The binder covers a patch of a bacterial 1,4-alpha-glucan branching enzyme made up of an acidic helix, neighbouring strands with hydrophobic side chains, and nearby loops. It is an antibody Fv, and in the starting design the contacts come from the three CDR loops of VH, with none from VL.

Target sequence: MSETQSTRDHETIRAWAEERDGRPAKIETSGEGGILRIDFRDPDDRMTVIEWEEFFEIFDESDLDFLYQEKTEDGGTSRFNKFVSAS

Starting design: VH: EVQLVESGGGVVQPGGSLRLSCAASGFTFSRRGMHWVRQAPGKGLEWVSVIRTSGSKTYYADSVKGRFSISRDDSKNSLYLQMNSLRTEDTALYYCAKRGRRIFSEDEPWYPFMDVWGQGTTVTVSS VL: QSVLTQPPSASGTPGQRVTISCSGSSSNGVSDNRNWYQQLPGTAPKLLIYSNNNRPSGVPDRFSGSKSGTSASLAISGLQSEDEADYYCAAGLSGGRAVFGGGTKLTVL

In silico complex, binder last:
């Protein structure tokens, strides 16, 4: 069974992403905000890499939780992540 | 309900110092940016300062930069404004205000705004 | 310093429609979004419109906002005596900063 975890802790999110060569990113929307992503360096012309400080500002002010997995079912390193509304 | 209650205002001479507080309740304080806005008697609103949710990013109006320091204590749900080297033009009613929740979705852009304000605390700087 | 220009006053009679303009600067860093605040005499400001044309819960639909180019507008239809207040437009700046217009005193005649 894959283990999905949830967190709001900034250092946990940063460490998880950076261990996987991930960078904080957003997809620009109109206005001053964006849609958060972790950039694993796959091509995506819409992604803009940002600083972790801006990333976490959007994360907190949008009342998000971060769902993630450490391992795949086969024991490999998982890149599964999802941003969900906190209840 | 969201409530913001300012305190610490008073009368002080030019060159003096005051520390304002804002007690917050009814929302997750650590997840919101917070503002100070002031209004001199008979005048319009003047933005003073913001502190972001990460706690290390602060911004100030040019009129107060170098003299005022905004801070927060998330464990106490409290916002502060340390005001040093006060001048007569700092005389005003000082409001704290909460940034509104961002609407997260792929189709909903982020819109920073101040959705709830306190009632204010009066600062009078006179000799 | 304000980069948003509002007329200092506006007036109307009950039942009429009144608009208040807010002209923006084209200076760098000013957001495209305009917010509007109502300040009734002796009270704290209240959010009326955010992101040009959105009403928070509890704000009557006779209040509406719009923006075209560098000019934003607050419209109040079906004007009522309790609408007599000061109205401020606002914009965001980089870093989560804000700027207010000079305010418009609305008189209901």
């Amino acid at each position: 069974m894959s283990e999905t975890q949830s967190t709001r802790d900034h250092e946990t999110i940063r460490a998880w992403a950076e261990e996987r060569d991930g960078r904080p990113a957003k997809i620009e929307t109109s206005g001053e905000g964006g849609i958060l992503r972790i950039d694993f360096r796959d091509p995506d012309d819409r992604m803009t890499v940002i600083e972790w400080e801006e990333f976490f500002e959007i994360f907190d002010e949008s009342d998000l939780d971060f769902l993630y997995q450490e391992k795949t079912e086969d024991g490999g390193t998982s890149r599964f992540n999802k941003f969900v509304s906190a209840s | 309900e969201v409530q913001l209650v300012e305190s610490g205002g008073g009368v002080v001479q030019p060159g003096g110092s005051l520390r304002l507080s804002c007690a917050a309740s009814g929302f997750t304080f650590s997840r919101r940016g917070m503002h100070w806005v002031r209004q001199a008697p008979g005048k319009g609103l003047e933005w003073v300062s913001v502190i972001r949710t990460s706690g290390s990013k602060t911004y100030y109006a040019d009129s107060v930069k170098g003299r005022f320091s905004i801070s927060r204590d998330d464990s106490k749900n409290s916002l502060y404004l340390q005001m040093n080297s006060l001048r007569t033009e700092d005389t005003a009613l000082y409001y704290c205000a909460k940034r509104g929740r961002r609407i997260f979705s792929e189709d909903e852009p982020w819109y920073p705004f101040m959705d709830v304000w306190g009632q204010g605390t009066t600062v009078t700087v006179s000799s | 310093q304000s980069v948003l220009t509002q007329p200092p006053s506006a007036s109307g009679t009950p039942g009429q429609r009144v608009t208040i303009s807010c002209s923006g600067s084209s200076s760098n860093g000013v957001s495209d979004n305009r917010n509007w605040y109502q300040q009734l005499p002796g009270t704290a400001p209240k959010l009326l419109i955010y992101s040009n044309n959105n009403r928070p819960s509890g704000v009557p639909d006779r209040f509406s906002g719009s923006k075209s180019g560098t000019s934003a507008s607050l419209a109040i239809s079906g004007l009522q005596s309790e609408d007599e207040a000061d109205y401020y437009c606002a914009a965001g700046l980089s870093g989560g900063r804000a700027v207010f217009g000079g305010g418009t005193k609305l008189t209901v005649l």

All structures and outcomes here are computed, and none has been checked by experiment. Residues are numbered sequentially along each chain, without an antibody numbering scheme. Each candidate is built from and compared with the parent sequence, the best design up to that point.

## Candidate 1: VH S30N and R31G

Q: In CDR-H1, VH Ser30 only grazes target Asp60. VH Arg31 forms a salt bridge with Asp60, hydrogen-bonds to the backbone of target Phe59 and Leu64, and lies against Asp63 and the like-charged Arg8. What do S30N and R31G do together?

A: Predicted binding is weaker, and the parent sequence stays. The model finds no reliable pose. Glycine has no side chain to replace the arginine's bonds, which is a likely cause, although the two edits are not separated.

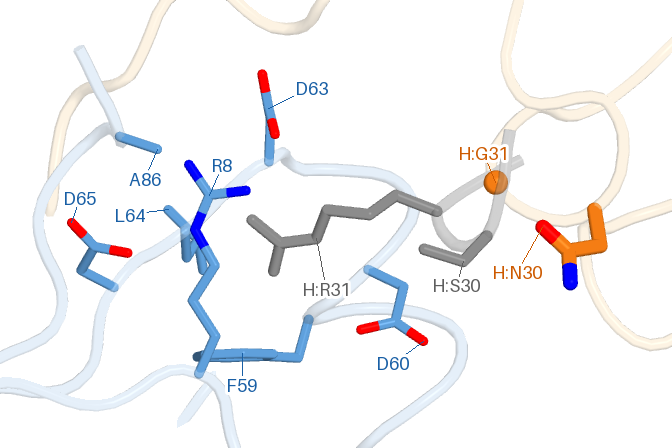
VH S30N and R31G near target Phe59, Asp60, Asp63 and Leu64, with old side chains in gray, new ones in orange and target residues in blue. Throughout, dashed lines are the polar contacts of just the one model drawn; the description keeps to bonds found in a majority of the models.

## Candidate 2: VH R32K

Q: VH Arg32, also in CDR-H1, makes a salt bridge with target Asp63. How does R32K fare?

A: This candidate is less likely to bind, by the model, and is set aside. It cannot be placed with confidence. Lysine keeps the charge, so arginine's longer reach or broader hydrogen-bonding tip may matter here.

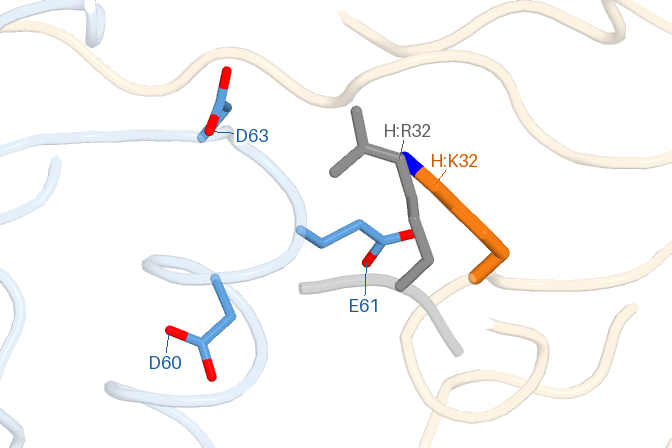
VH R32K beside target Asp60, Glu61 and Asp63.

## Candidate 3: VH R52I and R101I

Q: VH Arg52 in CDR-H2 rests on target Glu57, and VH Arg101 in CDR-H3 on target Asp63, each forming a salt bridge. What follows from R52I with R101I?

A: The pair weakens predicted binding and is dropped. No dependable pose emerges. Isoleucine offers these carboxylates neither charge nor hydrogen bonds, a plausible cost, but either edit could be responsible.

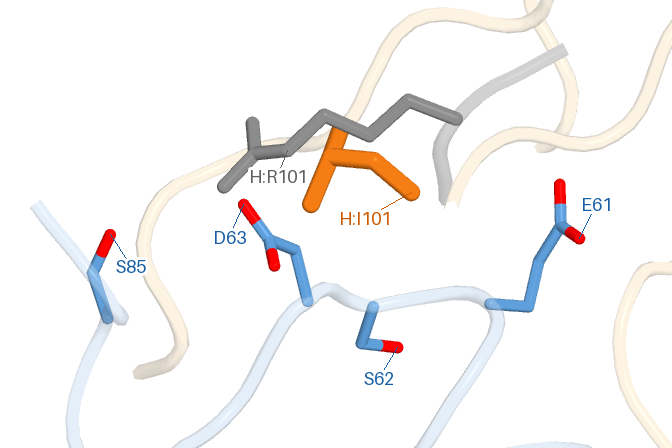
VH R101I near target Glu61, Ser62 and Asp63.

## Candidate 4: VH G33W and T53K

Q: VH Gly33 in CDR-H1 brushes target Glu61, while VH Thr53 in CDR-H2 hydrogen-bonds to target Asp60. What is the effect of G33W and T53K?

A: The model rates binding as less likely, so the parent sequence stands. The pose is uncertain. Both new side chains are larger and may crowd the target's helix, though their separate effects are unknown.

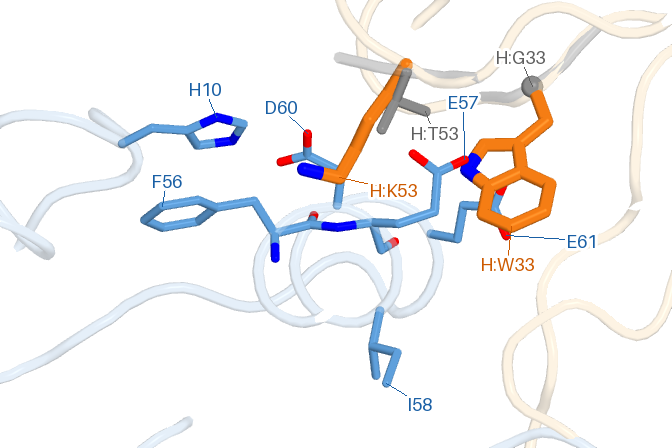
VH G33W and T53K, laid onto the parent sequence's pose, near target Glu57, Asp60 and Glu61.

## Candidate 5: VH R102Y

Q: VH Arg102 in CDR-H3 sits against target Ile58, Glu61 and Ser62, holding Glu61 through a salt bridge and a hydrogen bond between backbones. What does R102Y change?

A: Predicted binding is about the same, and the edit is not carried forward. Tyrosine gives up the salt bridge but keeps the packing and backbone bond, adding contact with target Gly33 and a hydrogen bond to the backbone of target Gly34. Elsewhere, VH Arg31 gains a hydrogen bond to the target's Asp60 backbone, and VH Ser54 one to Glu57. These gains may offset the lost charge.

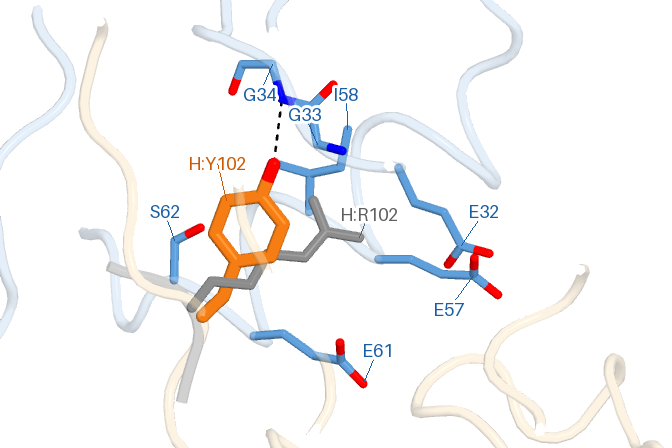
VH R102Y among target Gly33, Gly34, Ile58, Glu61 and Ser62.

## Candidate 6: VH R102E

Q: What happens with R102E, which replaces the same VH arginine that pairs with target Glu61?

A: Weaker binding is predicted, and Arg102 remains. No trustworthy pose is found. Since neutral tyrosine is tolerated, repulsion from Glu61 is a likelier explanation than the missing salt bridge alone.

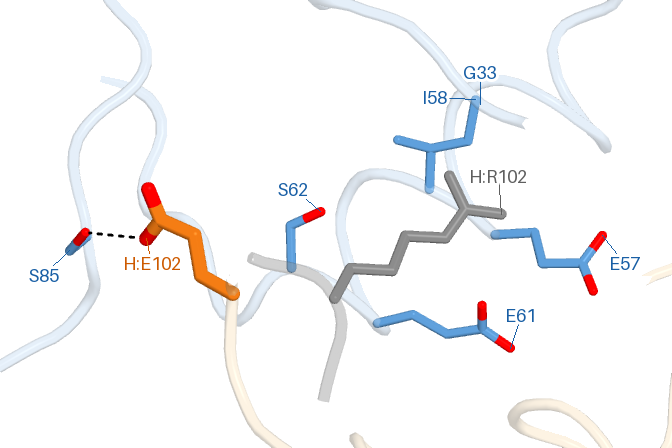
VH R102E near target Glu57, Ile58, Glu61 and Ser62.

## Candidate 7: VH R101F

Q: VH Arg101 packs against target Asp63 and pairs with its charge. How does R101F compare?

A: By the model, it is less likely to bind, and the parent sequence is kept. The complex has no well-defined pose. A nonpolar ring is probably a poor neighbour for the aspartate.

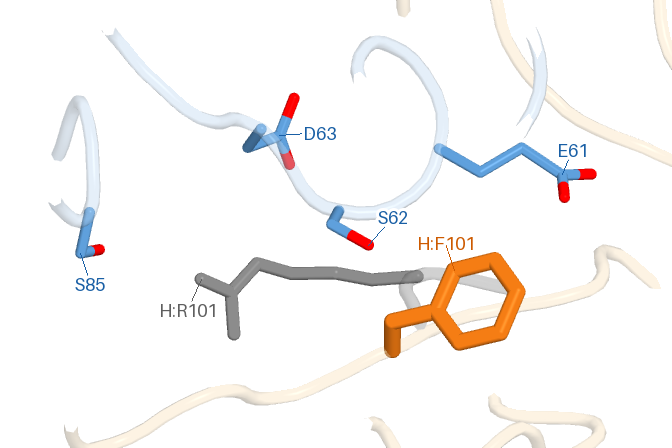
VH R101F near target Ser62, Asp63 and Ser85.

## Candidate 8: VH R52Y and E106R

Q: VH Arg52 forms a salt bridge with target Glu57. VH Glu106 in CDR-H3 forms one with target Arg37 and leans on the strand residue Ile35. What comes of R52Y with E106R?

A: Predicted binding is stronger, and this becomes the parent sequence. Tyr52 still lies against Glu57 and hydrogen-bonds to target Glu32, while Arg106 stays on Ile35. Both salt bridges are gone, so the contacts explain the gain poorly. The new hydrogen bond may help, but neither edit can be credited alone.

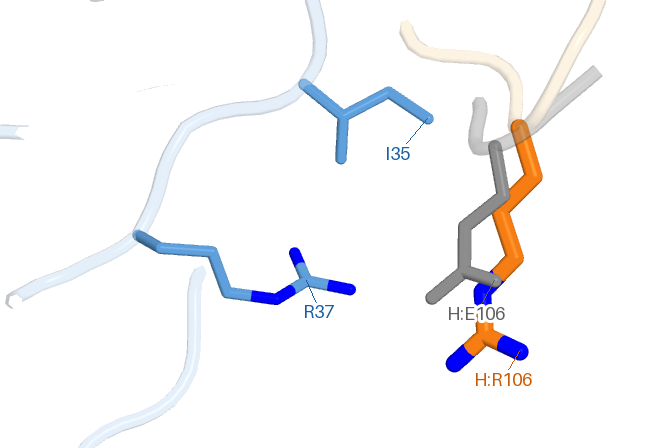
VH E106R beside target Ile35 and Arg37.

## Candidate 9: VH R31I

Q: VH Arg31 still bridges to target Asp60, touches Asp63 and bonds to the backbone of Phe59 and Leu64. What does R31I do?

A: Predicted binding is much weaker, and the edit is discarded. The model cannot settle on a pose. Isoleucine's side chain can make none of those polar bonds, which suggests that they anchor CDR-H1 despite the nearby positive charge of target Arg8.

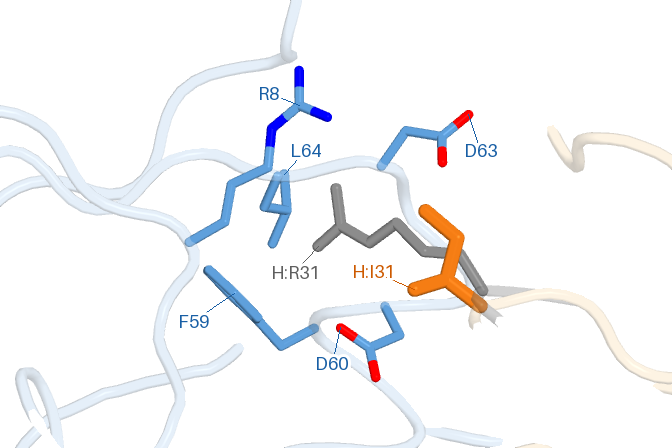
VH R31I, laid onto the parent sequence's pose, near target Arg8, Phe59, Asp60, Asp63 and Leu64.

## Candidate 10: VH S54D

Q: In CDR-H2, VH Ser54 touches and hydrogen-bonds to target Glu53. What is the result of S54D?

A: The candidate is far less likely to bind, by the model, so serine stays. No reliable pose is obtained. Aspartate probably replaces a hydrogen-bond donor with a charge that repels Glu53.

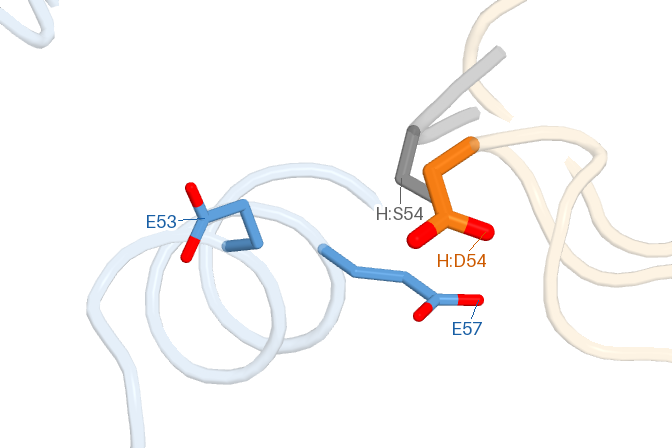
VH S54D beside target Glu53 and Glu57.

## Candidate 11: VH R101K

Q: VH Arg101 lies on target Asp63 and forms a salt bridge with it. How does R101K turn out?

A: Predicted binding is much stronger, giving a new parent sequence. Lys101 still touches Asp63, but without the salt bridge, so the contacts do not account for the gain. Given the isoleucine and phenylalanine candidates, a positive charge may be useful here, with lysine's slimmer tip fitting more easily.

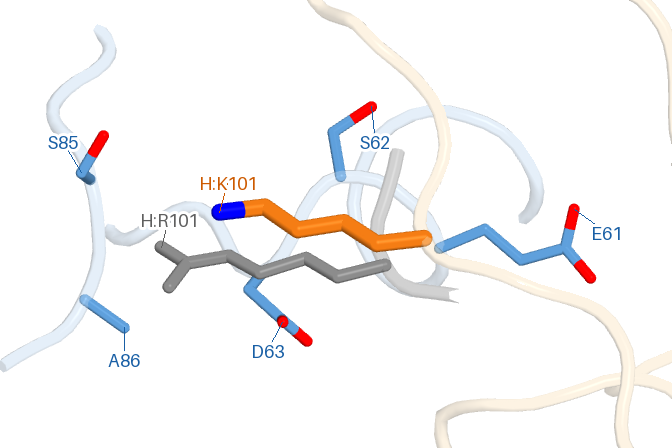
VH R101K near target Ser62, Asp63 and Ser85.

## Candidate 12: VH G33R and K57T

Q: The backbone of VH Gly33 now hydrogen-bonds to target Glu61, and VH Lys57 in CDR-H2 has a salt bridge with target Glu57. What do G33R and K57T bring?

A: Together they make predicted binding far weaker, and neither is kept. The pose is unresolved. Arginine may be too large for the glycine's place, and threonine cannot form the salt bridge. Either or both could be the cause.

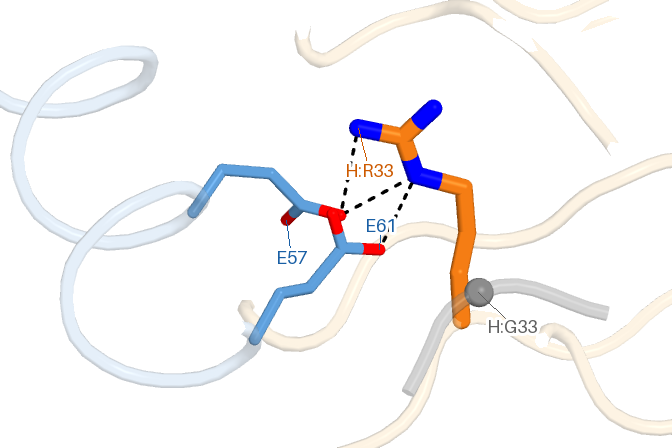
VH G33R near target Glu57 and Glu61.

## Candidate 13: VH R106I

Q: VH Arg106 rests on target Ile35, close to the like-charged Arg37. What does R106I do?

A: The model finds it less likely to bind, and arginine is retained. Ile106 still contacts Ile35 and the like-charge pairing is gone, so the contacts leave the decline unexplained. This position may suit a long, flexible side chain with a polar end.

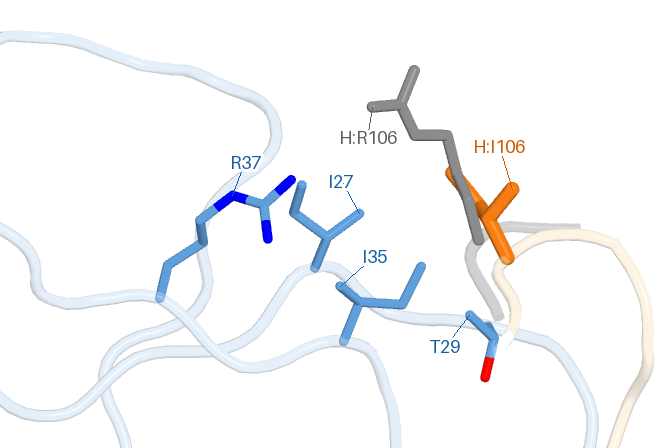
VH R106I beside target Ile35 and Arg37.

## Candidate 14: VH F104Q

Q: VH Phe104 in CDR-H3 nestles against target Gly34, Ile35, Leu36, Leu64 and Phe83. What is the outcome of F104Q?

A: Stronger binding is predicted, and the edit joins the parent sequence. Gln104 hydrogen-bonds to the target backbone at Gly34 and Leu36 and to Ser62, while packing against Ser62 and Leu64. The site looks hydrophobic, but its polar groups probably reward an amide that can bond where a phenyl ring cannot.

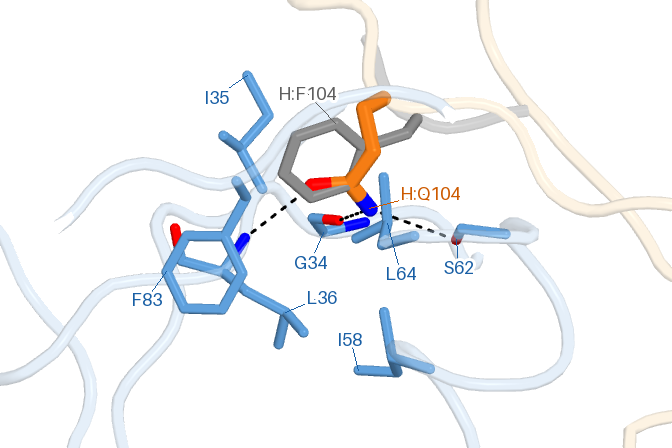
VH F104Q among target Gly34, Leu36, Ser62, Leu64 and Phe83.

## Candidate 15: VH R31S and R32K

Q: VH Arg31 bridges to target Asp60, touches Asp63 and bonds to the backbone of Phe59, Asp60 and Leu64. VH Arg32 bridges to Asp63 and bonds to the Asp60 backbone. How do R31S and R32K fare?

A: Predicted binding is much weaker, so the parent sequence is unchanged. Ser31 merely touches Asp60. Lys32 keeps the Asp63 bridge and bonds to the backbone of target Glu61 instead. VH Tyr52 and Arg99 gain polar contacts with target Glu32, while VH Gln104 leaves Ser62 and Leu64 and touches Ile35. Losing Arg31's bonds is a likely cause, though R32K alone also weakens predicted binding in an earlier parent sequence.

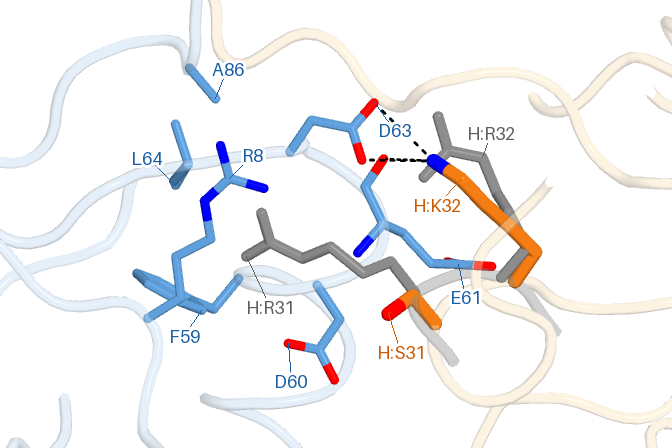
VH R31S and R32K near target Phe59, Asp60, Glu61, Asp63 and Leu64.

## The resulting design

The best design overall is candidate 14, carrying VH R52Y, R101K, F104Q and E106R. Its predicted binding is much stronger than the starting design's, and its interface is modelled with confidence.

Final design: VH: EVQLVESGGGVVQPGGSLRLSCAASGFTFSRRGMHWVRQAPGKGLEWVSVIYTSGSKTYYADSVKGRFSISRDDSKNSLYLQMNSLRTEDTALYYCAKRGKRIQSRDEPWYPFMDVWGQGTTVTVSS VL: QSVLTQPPSASGTPGQRVTISCSGSSSNGVSDNRNWYQQLPGTAPKLLIYSNNNRPSGVPDRFSGSKSGTSASLAISGLQSEDEADYYCAAGLSGGRAVFGGGTKLTVL

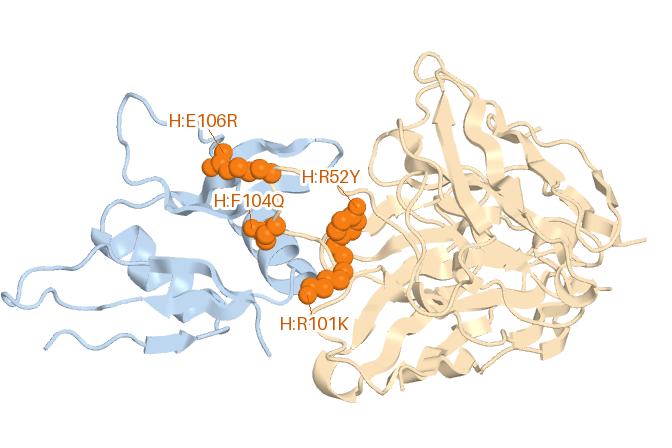
The whole final complex, with the target in pale blue, the binder in pale orange and side chains that differ from the start as orange spheres.

## What this target wants

The predictions favor positive charges and hydrogen-bond donors facing the target's acidic stretch: VH Arg31 at Asp60 and the nearby backbone, Arg32 and Lys101 at Asp63, Arg99 and Arg102 at Glu61, Lys57 at Glu57, and Ser54 at Glu53. The exact side chain matters, with arginine preferred at VH 32 and lysine at VH 101, while tyrosine serves about as well as arginine at VH 102.

At the target's strands, the model favors glutamine at VH 104 for backbone hydrogen bonds, and arginine over isoleucine at VH 106. Tyrosine at VH 52 is supported only together with Arg106. VH Pro109 through Pro112 cover the target loop around Glu32, but are never varied.

The predictions argue against replacing VH Arg31, placing acids at VH 54 or 102, and putting hydrophobic side chains at VH 101. Large residues at VH 33 also look unfavorable, although they appear only alongside other edits.